# Fitting a helical minibinder to a PsbP C-terminal domain-containing protein

A tryptophan on a β-strand, with tyrosines close by, marks the site considered here. It belongs to the target, a PsbP C-terminal domain-containing protein from Bacteroidota, and faces a helical minibinder of 77 residues.

Target sequence: MKHTTFSIIFFTLFLSACHYSKQWTTVSVNNEFSAAVPSWMNKTDELLPGAPLQYSNRFRSVYFVVIKDKQDTLPPFAEYAARNISVLKNVMQKAQVADSSAAELGGLQGVHSEVMGNMGKEKIFYSHYSLEGRKGYNYQVCVWTRGEERKLRYKDDLNGMLESFKAL

Starting binder: SDEEDEELQKKLSEERASAMEKVLNAYKASGGKDEKLRNELLFAYRVGMLMFKVFFPKPSKRFDEVLDETYRVLFGQ

Predicted starting complex, target first:
């Protein structure tokens, strides 16, 4: 009885600690921008090699990238932003832009778009910013997941990562 | 069906390989120094990665070869 009582209390405290231990880590990239990710996101270079920030959790199917594009080789920003969304639409079947609006993120002006579609049997949900930077670069900040259940389950995590972007 | 999805993946991957290889060859002919061509190659590479390496892992062999060479040219040592 004493051993059982101690085990139950210790187990309960451990579970409570796990519930409160979800932490976000701030990541700074070359003093150019920062973002934050939950502790269960893993750094990777396999989503879009060459992109300066890439995180994923493949088990949860949660993904986060920041893309950096040099302005002097790009069309005007409105065309650049439209081209970025066209990429997302063209990689999916039955693609829809559910929302698209002028927006600000991390001190930069740009376009926020919600894009969804199918890839084979999977439904994919993207939330995407195209941002016009002040130091000769544009940025794309993008999160995505697959499946309606994951979209709802990870909504706050996806939005949290997306909205954490700050130009430095 | 799975068979129809695989056939579509292979067809689309061949189309993407051809488009990417065209830009790749132009960039290499410039001596690897034309930034506008580099950005077009990056664009083609990102389309290929999003279509076939993140979501559809069964592209054609030629697509994989062109993608690997494009990676080496963009990011190689």
């Amino acid at each position: 009885m004493k051993h059982t009582t101690f085990s139950i209390i210790f187990f309960t405290l451990f579970l409570s600690a796990c519930h409160y231990s979800k932490q976000w880590t701030t990541v700074s990239v070359n003093n150019e921008f920062s973002a934050a990710v939950p502790s269960w996101m893993n750094k990777t270079d396999e989503l879009l090699p060459g992109a300066p920030l890439q995180y994923s959790n493949r088990f949860r199917s949660v993904y986060f990238v920041v893309i950096k594009d040099k302005q002097d080789t790009l069309p005007p920003f409105a065309e650049y932003a439209a081209r970025n969304i066209s990429v997302l639409k063209n990689v999916m079947q039955k693609a829809q832009v559910a929302d698209s609006s002028a927006a600000e993120l991390g001190g930069l002006q740009g376009v926020h778009s919600e894009v969804m579609g199918n890839m084979g049997k999977e439904k994919i949900f993207y939330s995407h910013y195209s941002l016009e930077g002040r130091k000769g670069y544009n940025y794309q900040v993008c999160v995505w997941t697959r499946g309606e259940e994951r979209k709802l389950r990870y909504k706050d995590d996806l939005n949290g990562m997306l909205e954490s972007f700050k130009a430095l | 069906s799975d068979e129809e999805d695989e056939e579509l993946q292979k067809k689309l991957s061949e189309e993407r390989a051809s488009a990417m290889e065209k830009v790749l060859n132009a960039y290499k002919a410039s001596g690897g120094k034309d930034e506008k061509l580099r950005n077009e190659l990056l664009f083609a590479y990102r389309v290929g990665m999003l279509m076939f390496k993140v979501f559809f892992p069964k592209p054609s062999k030629r697509f994989d070869e062109v993608l690997d060479e494009t990676y080496r040219v963009l990011f190689g040592q």

All structures and binding outcomes here are computed, not measured. Each step mutates the binder, starting from the best design so far, and is compared with that design.

## Step 1: Positions 39 and 46

Two mutations enter helix 2: asparagine 39 to histidine and arginine 46 to valine. Asn39 touches the target's Thr73, while Arg46 lies against Leu48 and forms a salt bridge with Asp69.

The pair seems to hurt predicted binding and is dropped. No reliable pose emerges. Valine cannot form the salt bridge, a plausible cost, but histidine may contribute too.

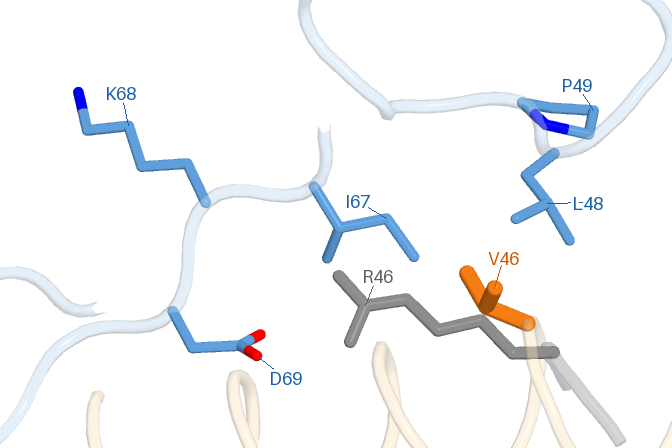
Arginine 46 to valine, laid onto the earlier pose near target Leu48 and Asp69, with the old side chain gray, the new one orange and target residues blue. Dashes in these pictures mark polar contacts in a single prediction; the text counts only contacts that most of the models share.

## Step 2: Position 45

The mutation is tyrosine 45 to valine, in helix 2. The tyrosine rests on the target's loop residue Pro49.

According to the prediction, the binder becomes worse at holding the target, so tyrosine stays. The variant's placement is uncertain. Aromatic rings pack well against proline, and valine probably cannot supply the same broad surface.

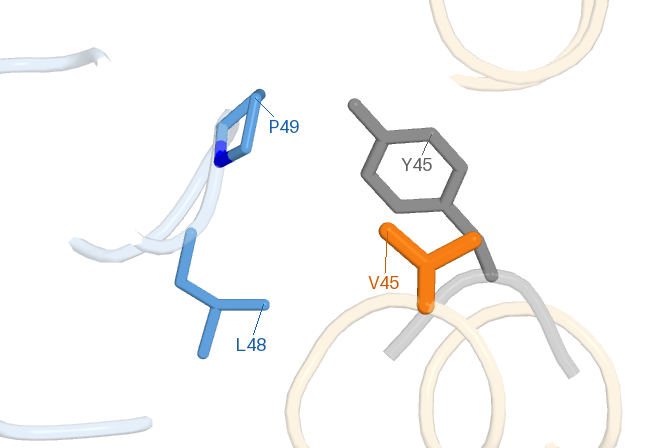
Tyrosine 45 to valine, beside target Leu48 and Pro49.

## Step 3: Position 35

Changing glutamate 35 to arginine reverses a charge in helix 2. The glutamate forms a salt bridge with the target's Lys70 but also sits near the negative Asp72.

The new complex is predicted to bind far more tightly, and it becomes the best design so far. Arg35 hydrogen-bonds to the target's backbone at Asp72 and packs against Thr73. Trading repulsion for a hydrogen bond probably outweighs the lost salt bridge. Elsewhere, binder Asp5 gains a salt bridge to target Lys121 and binder Leu8 meets Gly120, while binder Phe55 leaves Met119.

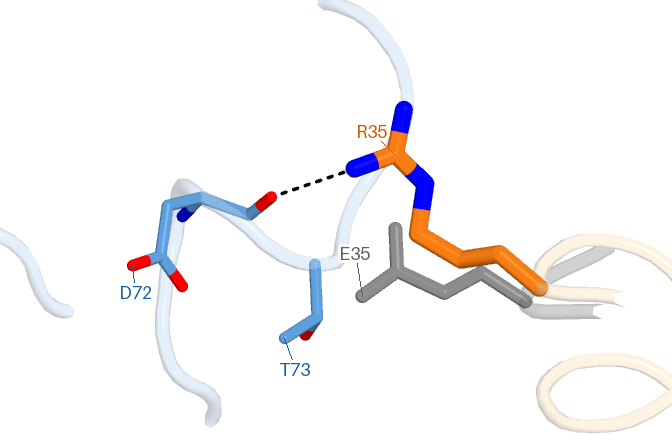
Glutamate 35 to arginine near target Asp72 and Thr73, with the old binder laid onto the new pose.

## Step 4: Position 54

Next is valine 54 to threonine, in helix 2. The valine packs against Tyr63 on a target strand.

Predicted affinity falls sharply, and valine is retained. Threonine still touches Tyr63, but binder Arg35 loses its backbone hydrogen bond. The two side chains have similar shapes, so the hydroxyl may be poorly accommodated in this nonpolar contact.

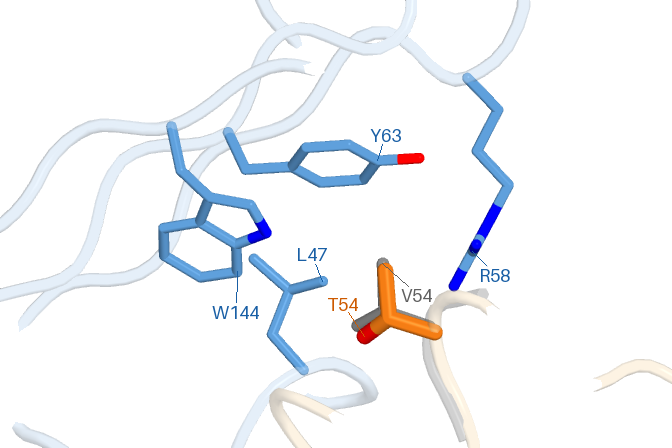
Valine 54 to threonine, near target Tyr63 and Trp144.

## Step 5: Positions 46 and 55

This step combines arginine 46 to histidine with phenylalanine 55 to tyrosine. Arg46 touches the target's Leu48 and Ile67 and pairs with Asp69. Phe55 nestles among target Tyr63, Ile124, Trp144 and Arg146.

With both in place, the binder greatly underperforms the best design so far in predicted binding and is discarded. It has no dependable pose. Histidine is shorter than arginine and mostly uncharged, while tyrosine brings a hydroxyl into close quarters. Either could be responsible.

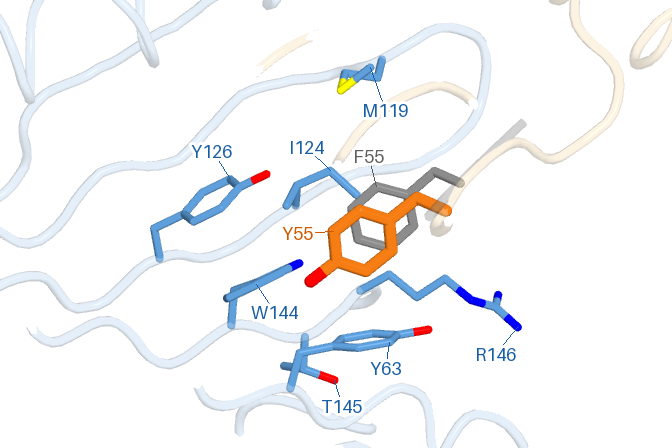
Phenylalanine 55 to tyrosine, laid onto the earlier pose among target Tyr63, Ile124, Trp144 and Arg146.

## Step 6: Positions 8 and 16

Helix 1 receives leucine 8 to glutamate and arginine 16 to phenylalanine. Leu8 touches the target's Gly120, and Arg16 touches Val91.

This variant is a keeper: it is predicted to bind better and becomes the best design so far. Both new residues keep the same partners. Phenylalanine may suit the nonpolar Val91, and glutamate may benefit from the target's nearby Lys121, although no salt bridge between them appears. Neither mutation can be credited alone.

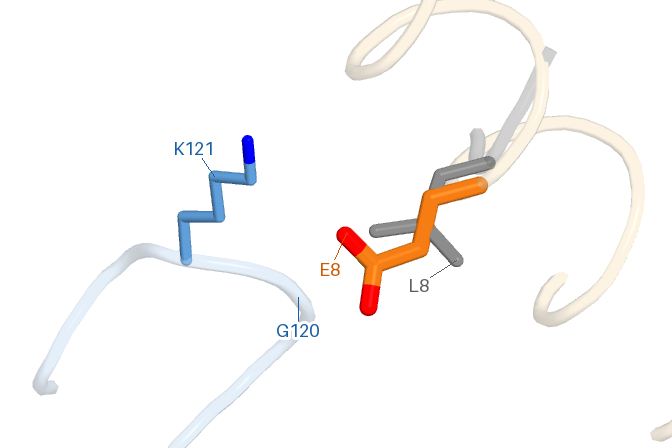
Leucine 8 to glutamate, beside target Gly120 and Lys121.

## Step 7: Positions 44 and 66

The mutations are alanine 44 to methionine in helix 2 and valine 66 to leucine in helix 3. Neither original residue has a steady target contact.

The pair appears to weaken modelled binding and is set aside. Met44 only grazes the target's Val87, Leu66 has no lasting partner, and binder Leu12 gains contact with target Gln93. These contacts do not explain the decline.

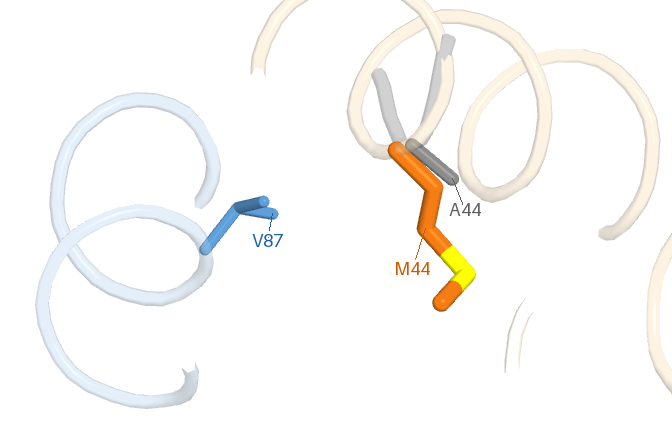
Alanine 44 to methionine, near target Val87.

## Step 8: Position 56

In the loop after helix 2, the mutation is phenylalanine 56 to leucine. The ring lies on the target's Met119.

The prediction makes this binder much worse at holding the target, so phenylalanine remains. Leucine makes no steady contact, which suggests that the ring's reach is needed to meet the methionine.

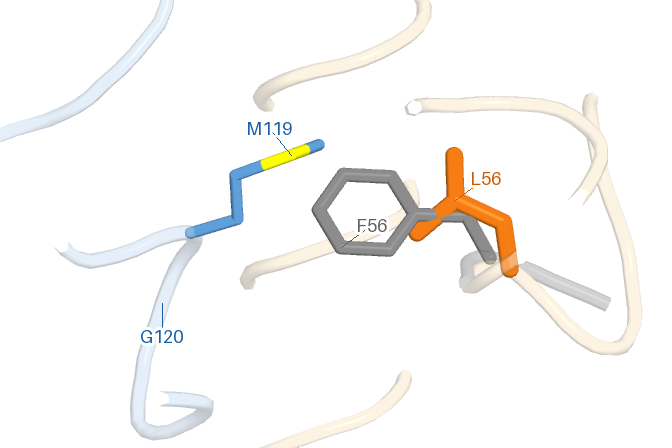
Phenylalanine 56 to leucine, near target Met119 and Gly120.

## Step 9: Positions 47 and 52

Helix 2 takes valine 47 to leucine and phenylalanine 52 to valine. Val47 touches the target's Val87 and Val91, while Phe52 covers Val91 and Met119.

The complex is expected to bind far less tightly, and both mutations are dropped. The new leucine adds contact with target Leu88, but Val52 loses Val91 and scarcely reaches Met119. Lost packing or crowding by the leucine could account for the result.

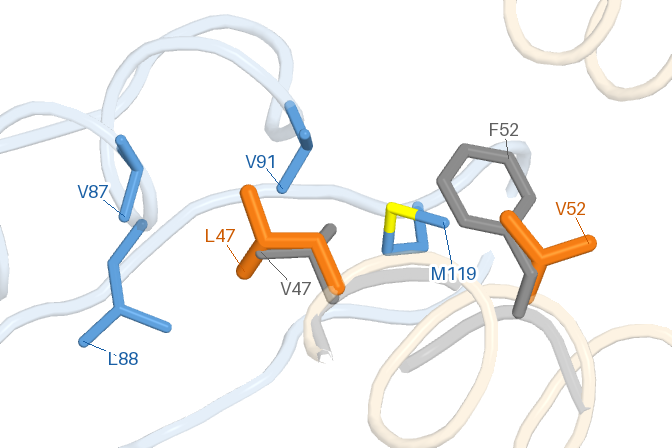
Valine 47 to leucine and phenylalanine 52 to valine, near target Val87, Leu88, Val91 and Met119.

## Step 10: Position 55

Here phenylalanine 55 to leucine is made alone. The ring sits among the target's Tyr63, Ile124, Trp144 and Arg146.

Computed affinity decreases, and phenylalanine is kept. Leucine touches target Met119 and Ile124 but leaves the aromatic residues and Arg146. Binder Val54 picks up Trp144, while binder Arg35 loses Thr73. A flat ring probably fills this pocket better than a branched chain.

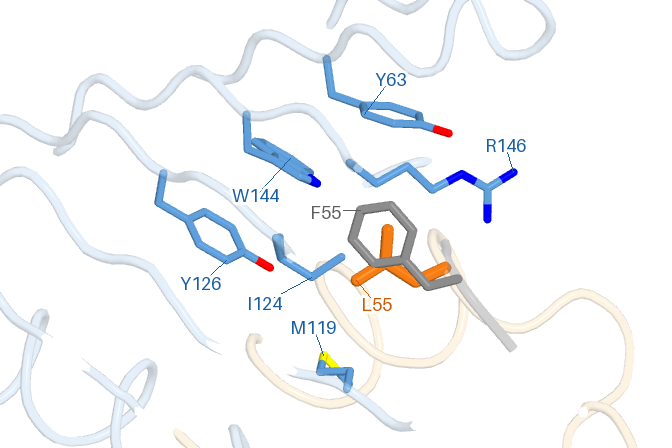
Phenylalanine 55 to leucine, among target Tyr63, Met119, Ile124, Trp144 and Arg146.

## Step 11: Position 50

The mutation is leucine 50 to phenylalanine, in helix 2. The leucine packs against the target's Leu47, Leu48, Val65 and Trp144.

With this mutation, predicted binding falls far short of the best design so far, and leucine stays. The ring keeps Trp144 but exchanges the other partners for target Leu88 and Tyr126. Binder Glu8 also loses Gly120. The pocket seems to select for shape as well as hydrophobicity.

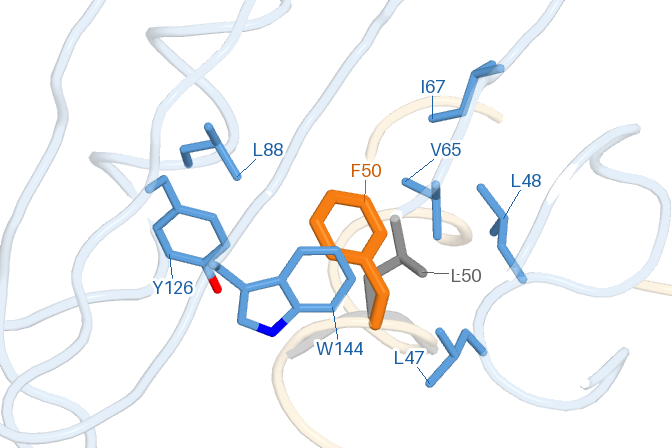
Leucine 50 to phenylalanine, among target Leu47, Leu48, Val65, Leu88, Tyr126 and Trp144.

## Step 12: Position 45

This step tries tyrosine 45 to methionine. In the current pose, the tyrosine lies against the target's Leu48.

The variant is dropped because it is predicted to bind much worse. No trustworthy pose is found. Neither small valine nor flexible methionine replaces tyrosine, suggesting that its ring or hydroxyl matters.

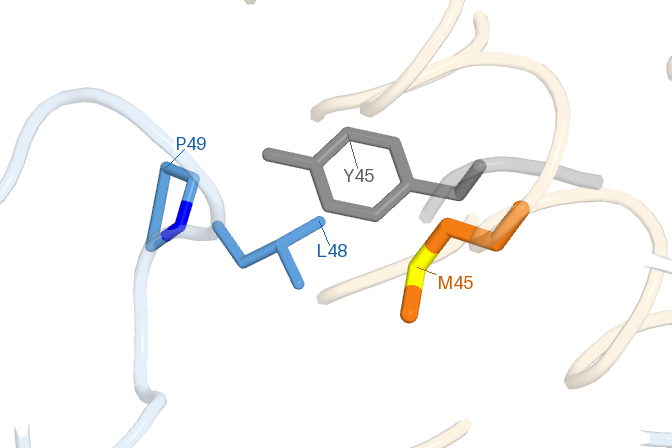
Tyrosine 45 to methionine, beside target Leu48 and Pro49.

## Step 13: Positions 16 and 39

The mutations are phenylalanine 16 to glycine and asparagine 39 to serine. Phe16 touches the target's Val91, and Asn39 now hydrogen-bonds to the backbone of Thr73.

Together they appear to harm predicted binding severely and are rejected. The pose is unresolved. Glycine removes packing and tends to destabilize helices, while serine may be too short for the hydrogen bond. Their effects cannot be separated.

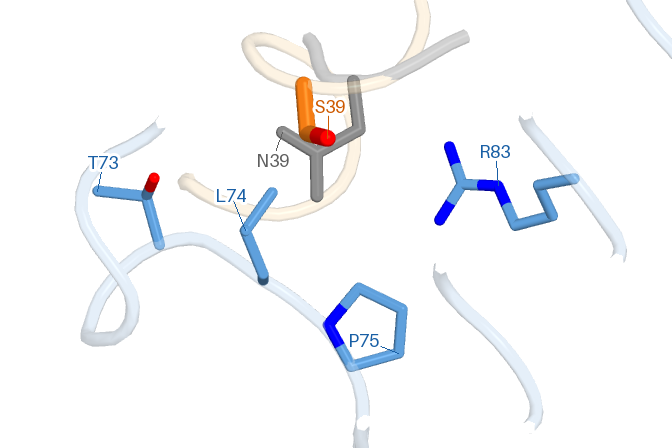
Asparagine 39 to serine, near target Thr73, Leu74, Pro75 and Arg83.

## Step 14: Position 52

Now phenylalanine 52 to leucine is tested alone. The ring spans the target's Val91 and Met119.

By prediction, the binder holds the target far less well, so phenylalanine stays. Leucine keeps both partners, although binder Glu8 loses Gly120. The contacts explain little, but leucine, like valine earlier, may cover too little surface.

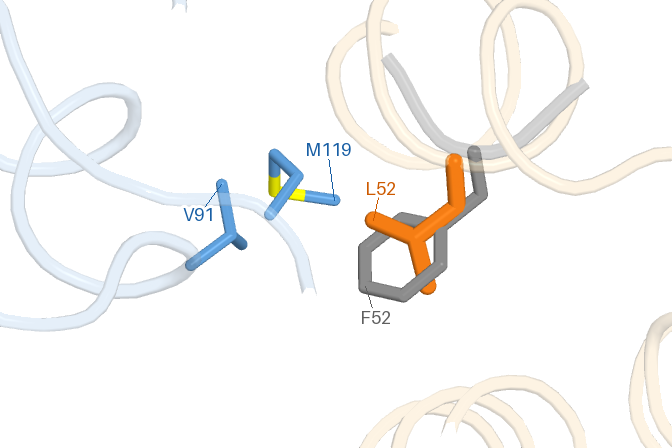
Phenylalanine 52 to leucine, against target Val91 and Met119.

## Step 15: Positions 8 and 50

This step pairs glutamate 8 to lysine with leucine 50 to isoleucine. Glu8 touches the target's Gly120, and Leu50 sits among Leu47, Leu48, Val65 and Trp144.

The modelled complex binds less tightly and is not carried forward. Lys8 has no steady contact and may be repelled by target Lys121. Ile50 keeps target Leu48 and Trp144, adding Tyr126 and a backbone hydrogen bond to Trp144, but loses Leu47 and Val65. Either mutation could be costly.

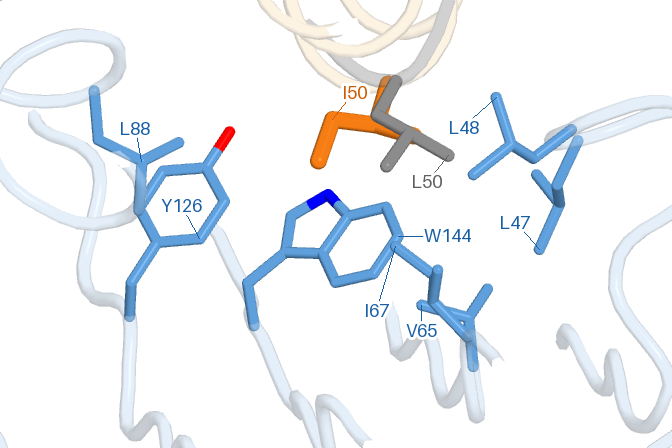
Leucine 50 to isoleucine, among target Leu47, Leu48, Val65, Tyr126 and Trp144.

## Step 16: Positions 12 and 50

Here leucine 12 to valine accompanies leucine 50 to isoleucine. Leu12, in helix 1, only brushes the target's Gln93 and Gly120, while Leu50 occupies its pocket beside Trp144.

Predicted affinity is lower, and both leucines remain. Val12 makes no steady contact, and binder Glu8 loses Gly120. Ile50 again misses target Leu47 and Val65. As with phenylalanine, this suggests a shape mismatch, although isoleucine is never tested alone.

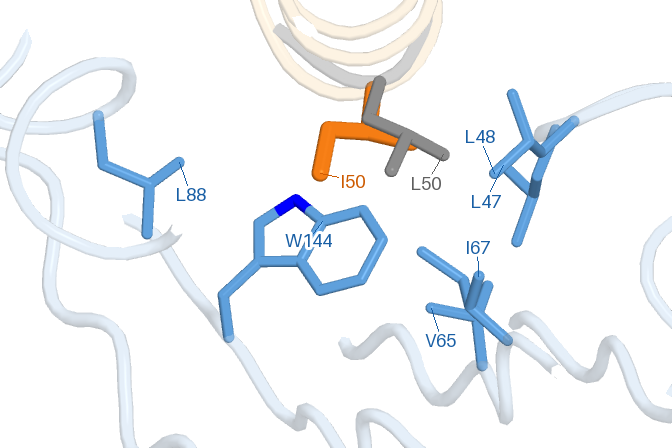
Leucine 50 to isoleucine, near target Leu47, Leu48, Val65 and Trp144.

## Step 17: Positions 49 and 51

Helix 2 receives methionine 49 to asparagine and methionine 51 to valine. Met49 lies on the target's Leu48 and Pro49. Met51 reaches among Leu88, Val91, Met92, Met119 and Tyr126.

With these in place, the binder is predicted to bind far more weakly, and both are dropped. Asn49 keeps only target Leu48, and Val51 only Val91 and Met119. Binder Leu50 also loses target Leu47. The shorter side chains probably leave nonpolar surface uncovered, though their shares of the loss are unknown.

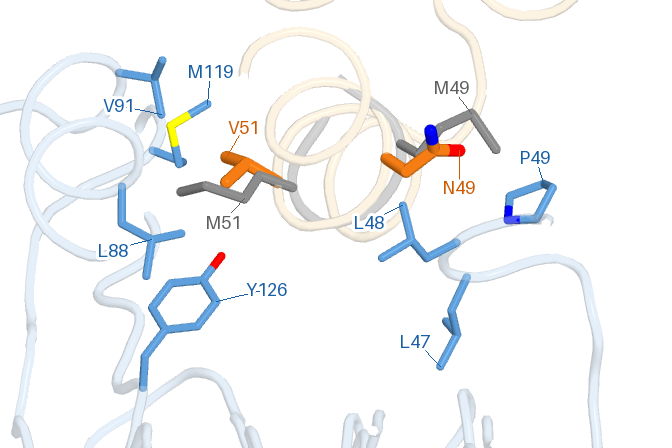
Methionine 49 to asparagine and methionine 51 to valine, near target Leu48, Pro49, Leu88, Val91, Met119 and Tyr126.

## The resulting design

The best design overall comes from step 6. It carries glutamate 35 to arginine, leucine 8 to glutamate and arginine 16 to phenylalanine. It is predicted to bind far better than the start, with a confidently modelled interface.

Final binder: SDEEDEEEQKKLSEEFASAMEKVLNAYKASGGKDRKLRNELLFAYRVGMLMFKVFFPKPSKRFDEVLDETYRVLFGQ

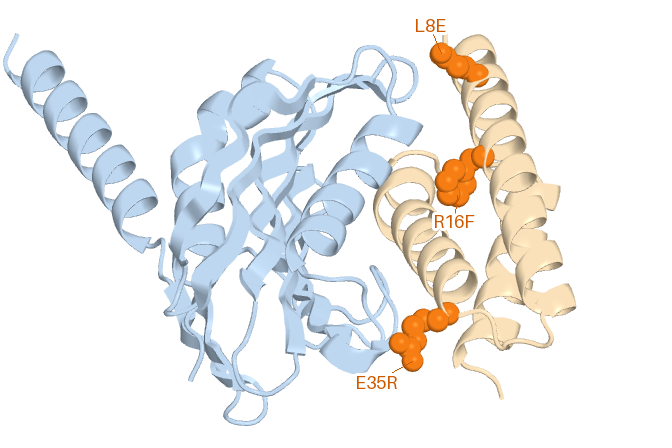
The final complex, with the target pale blue, the binder pale orange and side chains that differ from the start shown as orange spheres.

## What the target wants from a binder

The predictions favor a closely fitted hydrophobic face on and just after helix 2. Binder Leu50, Val54 and Phe55 meet the target's strands around Tyr63 and Trp144. Binder Val47, Met51, Phe52 and Phe56 cover the patch around target Val91 and Met119, while binder Tyr45 and Met49 lie on the Leu48–Pro49 loop. Single mutations support aromatic rings at positions 45, 52, 55 and 56, leucine at 50 and a nonpolar side chain at 54.

At the polar edge, the predictions favor arginine over glutamate at binder position 35, facing target Asp72. The best design also pairs binder Arg46 with target Asp69, Glu40 with Arg83, Asp5 with Lys121, and Asn39 with the Thr73 backbone, though none is tested alone. Glu8 and Phe16 are favored together.

The mutations to avoid, by these predictions, are those that replace the interface rings with aliphatic chains, put a ring at position 50 or add a hydroxyl at 54. Shortening both methionines at 49 and 51 is also disfavored.